Substitutions in a minibinder against a Kineosporia ATP-binding protein

The target is an ATP-binding protein from Kineosporia, possibly a single domain of it: MKDIPSRIPRHPHGLWTLADLAELAPVREQLGGLCRREPPVVLPPDSPVMAEPRRRVELVCTELVGNALRHGRPPVRVELASTATHWLITVQDAAPQEHPVLGSPVAEQIGGRGLAIVLALSSQAGWYVEGPSKTVWAEIPDLPPEELLRRLKLSSA

The starting design is a 64-residue minibinder: MKKKKKFTAIIKLTRKLFDTYFTVQLIIITDEDKEKVIKSFKKVVKELKEYFDEVEIEKIEVEN

The two are predicted to dock like this:
Amino acid sequence: MKDIPSRIPRHPHGLWTLADLAELAPVREQLGGLCRREPPVVLPPDSPVMAEPRRRVELVCTELVGNALRHGRPPVRVELASTATHWLITVQDAAPQEHPVLGSPVAEQIGGRGLAIVLALSSQAGWYVEGPSKTVWAEIPDLPPEELLRRLKLSSA
Amino acid sequence: MKKKKKFTAIIKLTRKLFDTYFTVQLIIITDEDKEKVIKSFKKVVKELKEYFDEVEIEKIEVEN
């Protein structure tokens, strides 16, 4: 059952189940390694590293999964899927009484920027509750929108 | 099949230092009433204001 608002079929790439934060880094690396296209996505010359779709997907994964592990209820399930032009990260946990918590825990030390980062890197995002679970999802375009690319270039300069 | 509605908030996020902004969509699919959904969007906006100079809900769309 797909509750995400896209009408375009999605190609699944992987599904992971995590019990704690120690598992996040290896899962993020595996998930990032699956963010490949044939042919590869072509970005403008001198694009910063964070313009690469893989890097944006990895960062969104870190924020969504970290949030679910801190504020949700394990097990946390993470799915990577794609369309022709976007990647989809779906994170599910068992804490339906809470909306996504937008600040990060002190231990993440990213200035409490978790959701802001997710929204800056995504074309769409949202959450829904189904039965005993909560799902948070984000769609990340292969090609950064012009405004995102401009901002990424300014931050790296 | 349960009758869920799709609520889409179009949010403008501004950083004035570089005269730049982003427009993103936050989507909630739920059978909750509109008032509860708007409350959730406002909570998100409040938290985003800690990281952006301006955060504004430009539009909320509802689809059955």

None of these binders has been made or tested, and all structures and binding outcomes are computed predictions.

The first mutant combines L26I, in the binder's second strand, with L48R, in its helix, and is predicted to associate with the target less readily than the starting design. Neither design can be placed reliably on the target, so there are no contacts to compare. Replacing a helix leucine with a charged arginine is the bigger chemical change, but either substitution could be responsible.

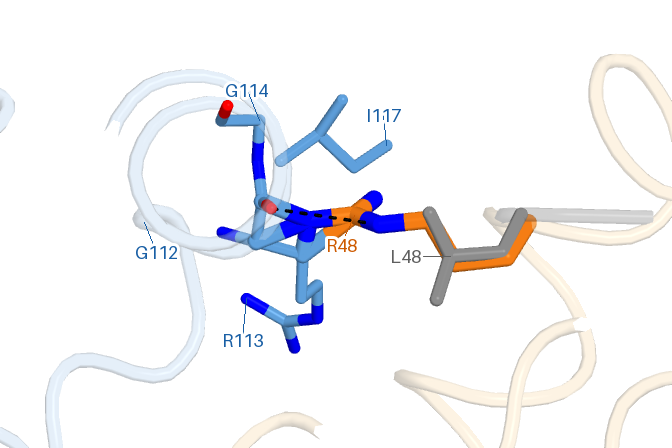
L48R near target G112, R113, G114 and I117, with the old binder laid onto the new pose, the old side chain gray, the new one orange and target residues blue. Here and below, any dashes link polar atoms that lie close in one sampled model; only those that persist from model to model count as bonds in the text.

K4H, in the binder's N-terminal loop, is predicted to be affinity-neutral. Histidine is shorter than lysine and mostly uncharged, but the binding mode stays uncertain with either. The starting design remains the best design so far.

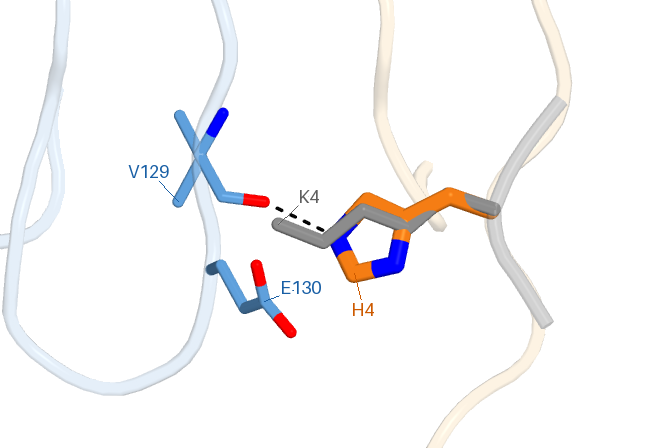
K4H near target V129 and E130, with the old binder laid onto the new pose.

With T20I in the second strand, the mutant is expected to match the best design so far as a binder. The substitution trades a hydroxyl for more hydrocarbon while keeping the beta-branching that suits a strand. No dependable pose emerges, and T20 stays.

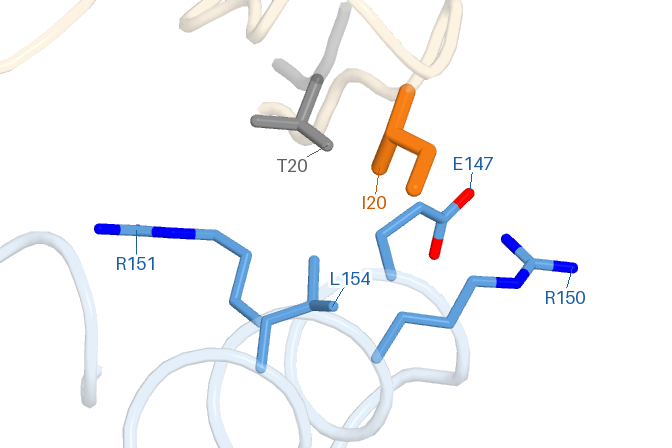
T20I with target E147, R150, R151 and L154.

For I29M, further along that strand, the prediction is no appreciable change in affinity. Methionine is also hydrophobic, though more flexible, and the binder's position remains unresolved. The substitution is not kept.

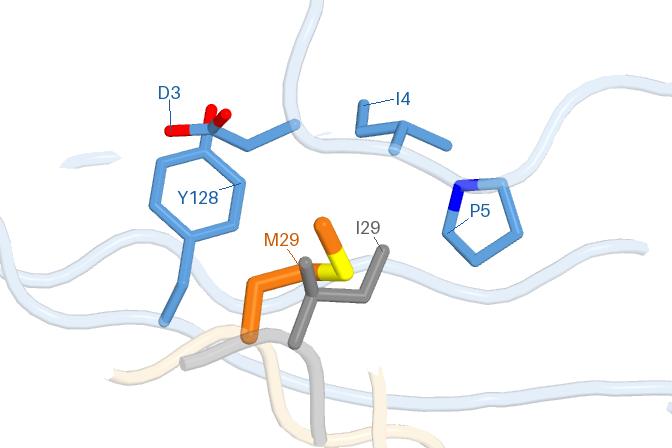
I29M with target D3, I4, P5 and Y128.

The next mutant pairs F22V in the second strand with Y51E in the helix, and its modelled binding is weaker than that of the best design so far. Both substitutions remove an aromatic ring, and one adds a negative charge. Lost hydrophobic surface may matter, but without a trustworthy pose this is only a guess.

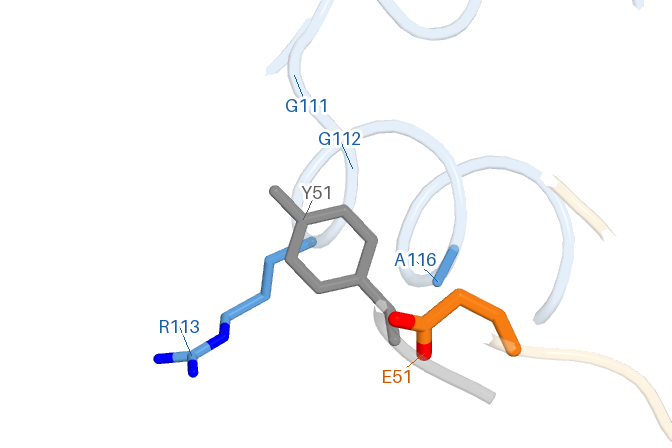
Y51E with target G111, G112, R113 and A116.

I27N, in the second strand, appears unfavorable to predicted binding. Again there is no settled interface to inspect. Asparagine is polar and a poorer strand former than isoleucine, so it may weaken the strand itself.

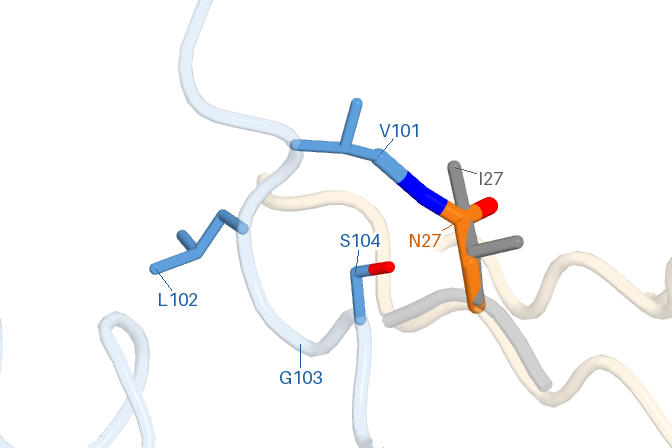
I27N near target V101, L102, G103 and S104, with the old binder laid onto the new pose.

The Y51F mutant is predicted to associate about as readily as the best design so far. It does take up a defined pose, with the helix residue F51 resting against target G112, R113 and A116. The ring evidently fits there without its hydroxyl, but the clearer pose brings no overall advantage, and Y51 stays.

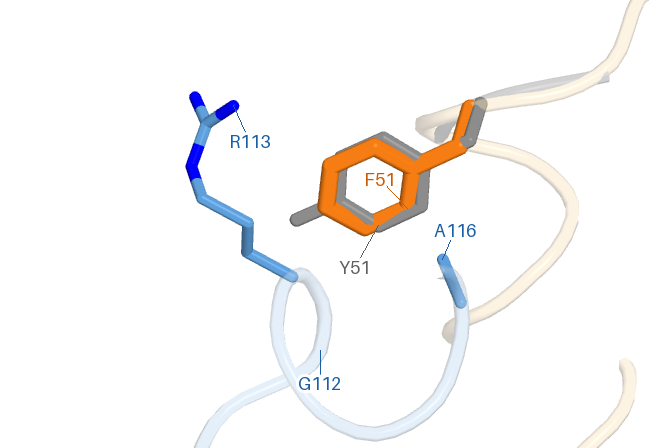
Y51F near target G112, R113 and A116, with the old binder laid onto the new pose.

L26K is computed to be affinity-reducing. It puts a charge in place of a hydrophobic side chain in the second strand, and the pose is uncertain both before and after, so contacts cannot explain the loss. The starting design is still the best design so far.

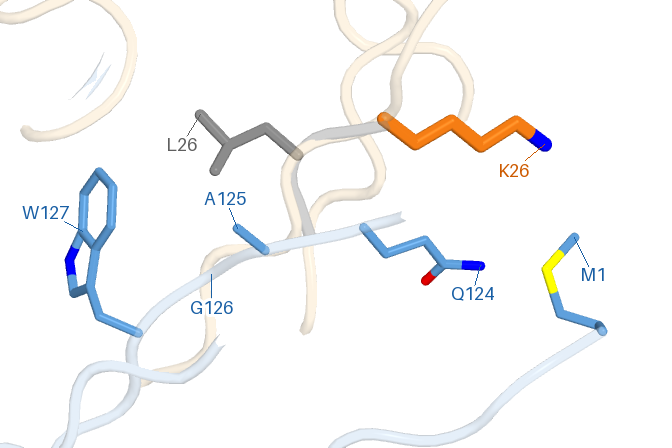
L26K with target M1, Q124, A125, G126 and W127.

With F22L, the mutant is expected to outperform the best design so far by a wide margin. The binder now has a defined position, with L22 nestled against target A120, E147 and L148. Its second strand runs along the target's strand from S123 to W127, joined by backbone hydrogen bonds from binder Q25 and I27. Leucine may fit between the target's helices more easily than a rigid ring while remaining hydrophobic. F22L is carried forward.

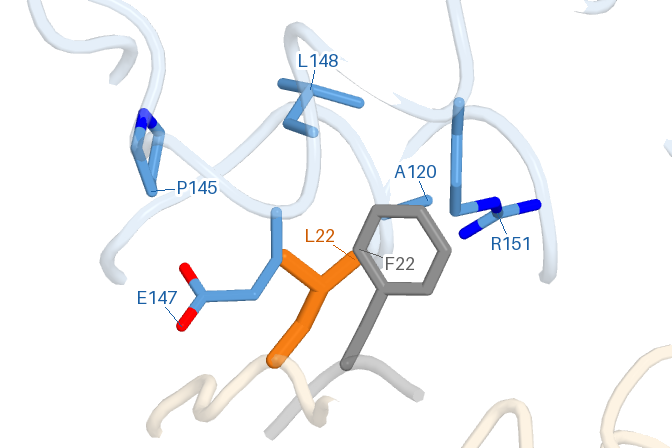
F22L with target A120, P145, E147, L148 and R151.

For Q25I together with I27V, the prediction is a large loss of affinity. Both positions lie in the paired strand. The backbone of binder Q25 bonds to target S123 and A125, and the residue also hydrogen-bonds to Q124. Binder I27 pairs with A125 and W127 and leans on W137. The mutant has no reliable pose. Losing the polar side chain or trimming the contact with W137 could each contribute, and the two cannot be separated here.

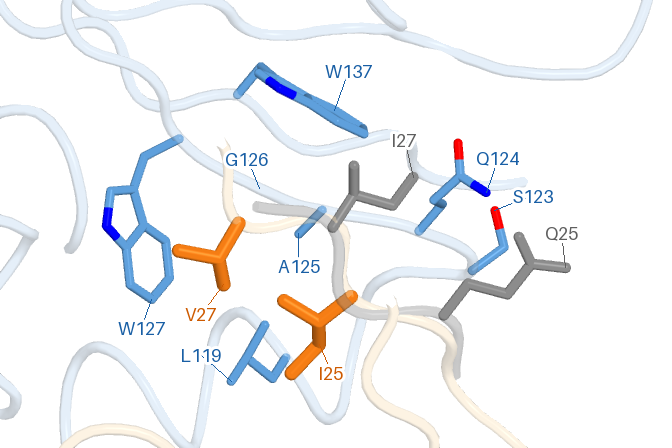
Q25I and I27V with target L119, S123, Q124, A125, G126, W127 and W137.

Set against the best design so far, the L26A mutant is modelled to bind far more weakly. Binder L26 lies against the ring of target W127, and with alanine the defined pose disappears. A methyl group is probably too small to cover the tryptophan, which suggests that strand pairing needs hydrophobic support from the side chains.

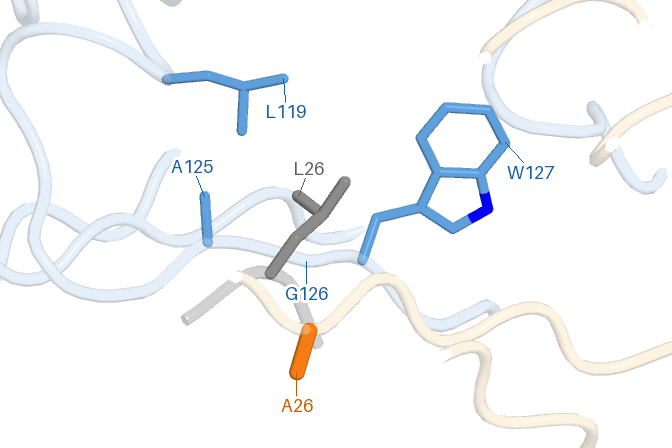
L26A with target L119, A125, G126 and W127.

V24R and I29E, made together in the second strand, appear unfavorable to predicted binding. Binder V24 touches target L119. Arginine keeps that contact, reaches S123, hydrogen-bonds to the backbone of L119, A120 and S122, and forms a salt bridge with E147. Binder E29 retains the backbone bond to W127 but gives up the isoleucine's contact with Y128. Elsewhere, binder T20 leaves E147 and L22 leaves L148. The new polar bonds apparently do not repay the lost packing, although neither substitution can be blamed alone.

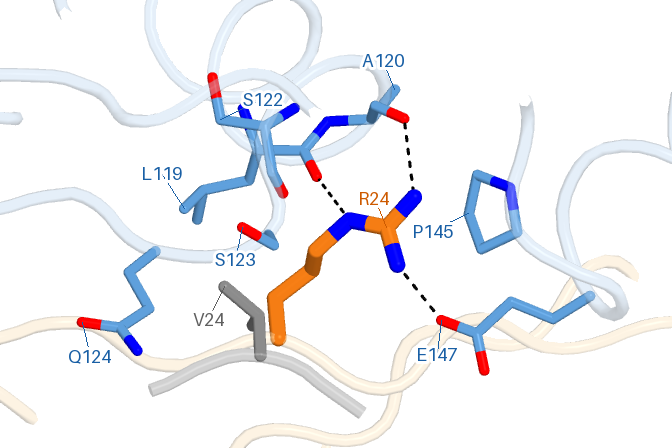
V24R with target L119, A120, S122, S123, Q124, P145 and E147.

The mutant carrying Q25Y and I28T is predicted to associate far less readily than the best design so far. Tyrosine puts a bulky ring where binder Q25 meets target Q124, and threonine puts a smaller, polar group where binder I28 lies on W127. The binder can no longer be placed with confidence. Either change could disturb the paired strand, and both are dropped.

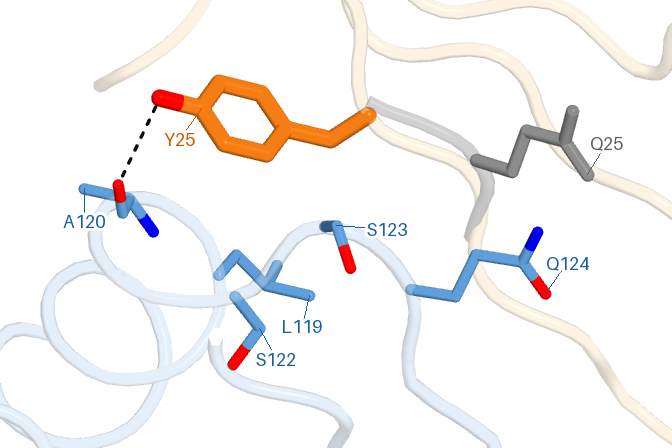
Q25Y with target L119, A120, S122, S123 and Q124.

Q25E alone is computed to be strongly affinity-reducing. Glutamate has nearly the shape of glutamine, but is negatively charged and cannot donate a side-chain hydrogen bond. The contact with target Q124 goes, and the backbone partners of position 25 move from S123 and A125 to A125 and W127. In the shifted pose, binder V24 reaches W127 and I27 meets Y128 and V129, while K4 loses V129, F18 loses L154 and L22 loses A120. The strand seems to have slipped by two residues into a poorer register.

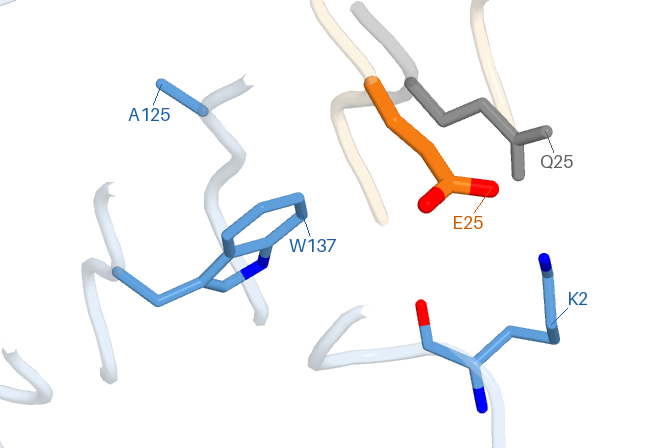
Q25E near target K2, A125 and W137, with the old binder laid onto the new pose.

With R15Y in the binder's first strand, the best design so far is expected to remain much the better binder. Binder R15 lies against target R151, so removing one of these like charges might look helpful, yet the tyrosine mutant has no dependable pose. The contacts do not explain this well. Arginine's flexibility or hydrogen bonding may be worth more than the repulsion costs.

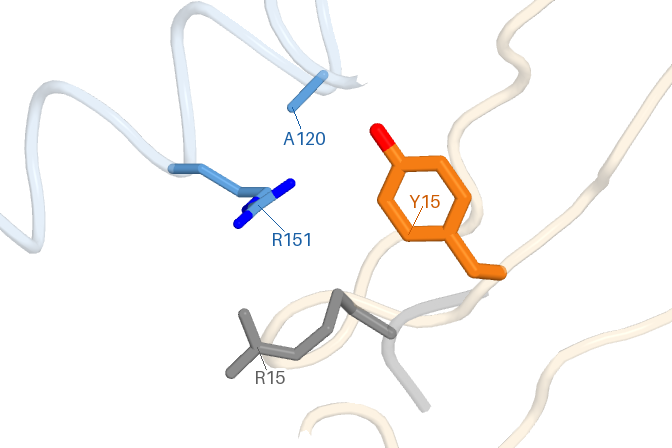
R15Y near target A120 and R151, with the mutant laid onto the earlier design's pose.

For Q25R, the prediction is a large gain of affinity. Binder R25 keeps the backbone bonds to target S123 and A125, although the contact with Q124 is lost. The pose adjusts so that binder L13 meets L119, V24 meets S123 and L26 meets L115, while K4 releases V129 and L22 releases A120 and L148. The bond to Q124 is therefore dispensable, and the gain may come from better seating on the target's helix leucines. Why arginine encourages this, when glutamate shifts the register, is not clear from the contacts. Q25R joins F22L in the best design so far.

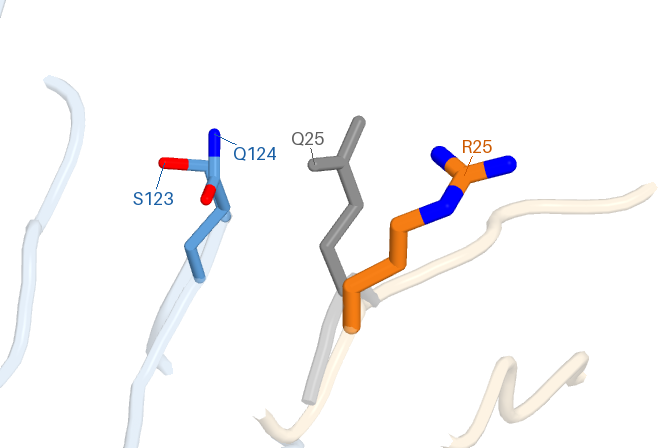
Q25R with target S123 and Q124.

The mutant with T20I and L22I is modelled to bind more tightly than the best design so far. Binder T20 has no consistent partner, whereas I20 rests against target E147 and R151, presumably along the hydrocarbon parts of their side chains. Binder L22, by now touching P145 and E146, becomes an isoleucine that touches only P145. The new contact at position 20 is a plausible source of the gain, but T20I was neutral in the starting design and is not tested alone in this one. Both substitutions are kept.

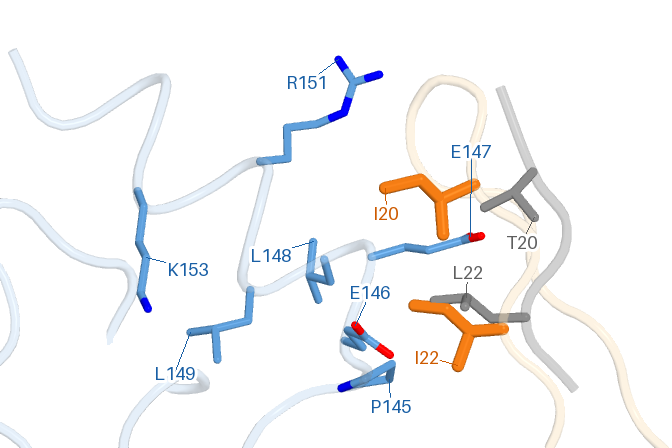
L22I and T20I with target P145, E146, E147, L148, L149, R151 and K153.

K6R, in the N-terminal loop, appears highly unfavorable to predicted binding. Binder K6 hydrogen-bonds to target Y128, while arginine finds no steady partner. The pose shifts, binder R25 and D31 lose their backbone bonds to S123 and V129, and L26 parts from L115. Since the charge is unchanged, the size or bonding geometry of the tip probably matters, with effects reaching both ends of the paired strand.

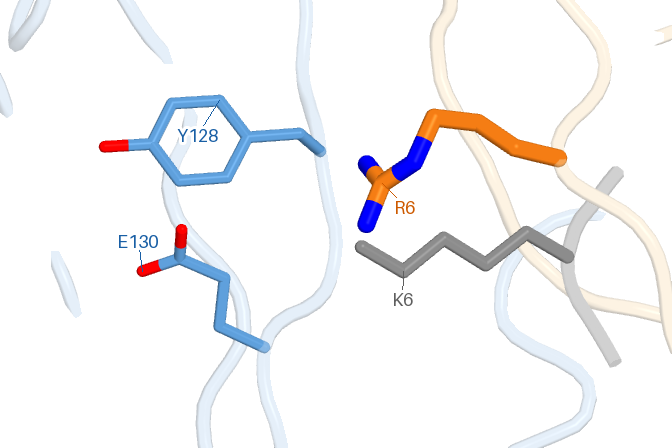
K6R with target Y128 and E130.

The S40L mutant is predicted to associate far less readily than the best design so far. In the binder's helix, S40 sits against target P105 and E108, whereas leucine contacts H99 and W127. The binder moves, bringing its K6 near the like charge of target R7. Binder R15 loses its hydrogen bond to the A120 backbone, I22 loses P145 and V24 loses S123. Leucine is probably too large for the space that serine occupies.

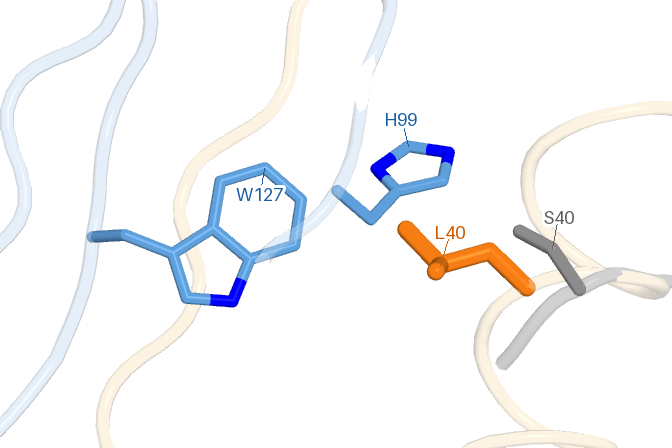
S40L near target H99 and W127, with the old binder laid onto the new pose.

The best design overall differs from the start by T20I, F22I and Q25R, and is predicted to bind far better, with a confidently modelled interface: MKKKKKFTAIIKLTRKLFDIYITVRLIIITDEDKEKVIKSFKKVVKELKEYFDEVEIEKIEVEN

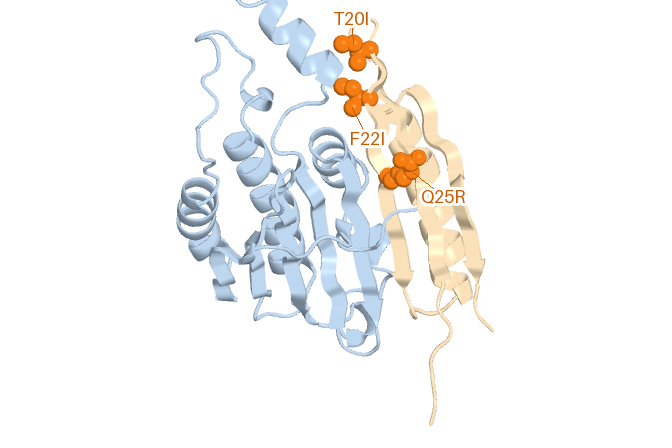
The whole final complex, with the target pale blue, the binder pale orange and the side chains that differ from the start as orange spheres.

For this target, the predictions favor a binder that extends its sheet, with the backbone of binder R25, I27, I29 and D31 bonded to target S123, A125, W127 and V129. Arginine is the preferred residue among those tried at position 25. Sizeable hydrophobic side chains accompany the pairing: binder L26 and I28 on W127, I27 on W137 and I29 on Y128. Binder L13, V24, L26, L48 and F52 gather around target L119, and the helix residues L48 and Y51 cover A116, with phenylalanine tolerated at 51 in the starting design.

At the margins, the predictions favor aliphatic residues at binder positions 20 and 22, facing target P145, E147 and R151. They also favor keeping K6 for its bond to Y128, R15 for its bond to the A120 backbone, and a small residue at 40 beside P105 and E108. They argue against phenylalanine at 22, glutamate at 25, a small or charged residue at 26, asparagine at 27 and bulk at 40. Even added hydrogen bonds and a salt bridge can accompany weaker predicted binding when hydrophobic contacts are lost alongside them.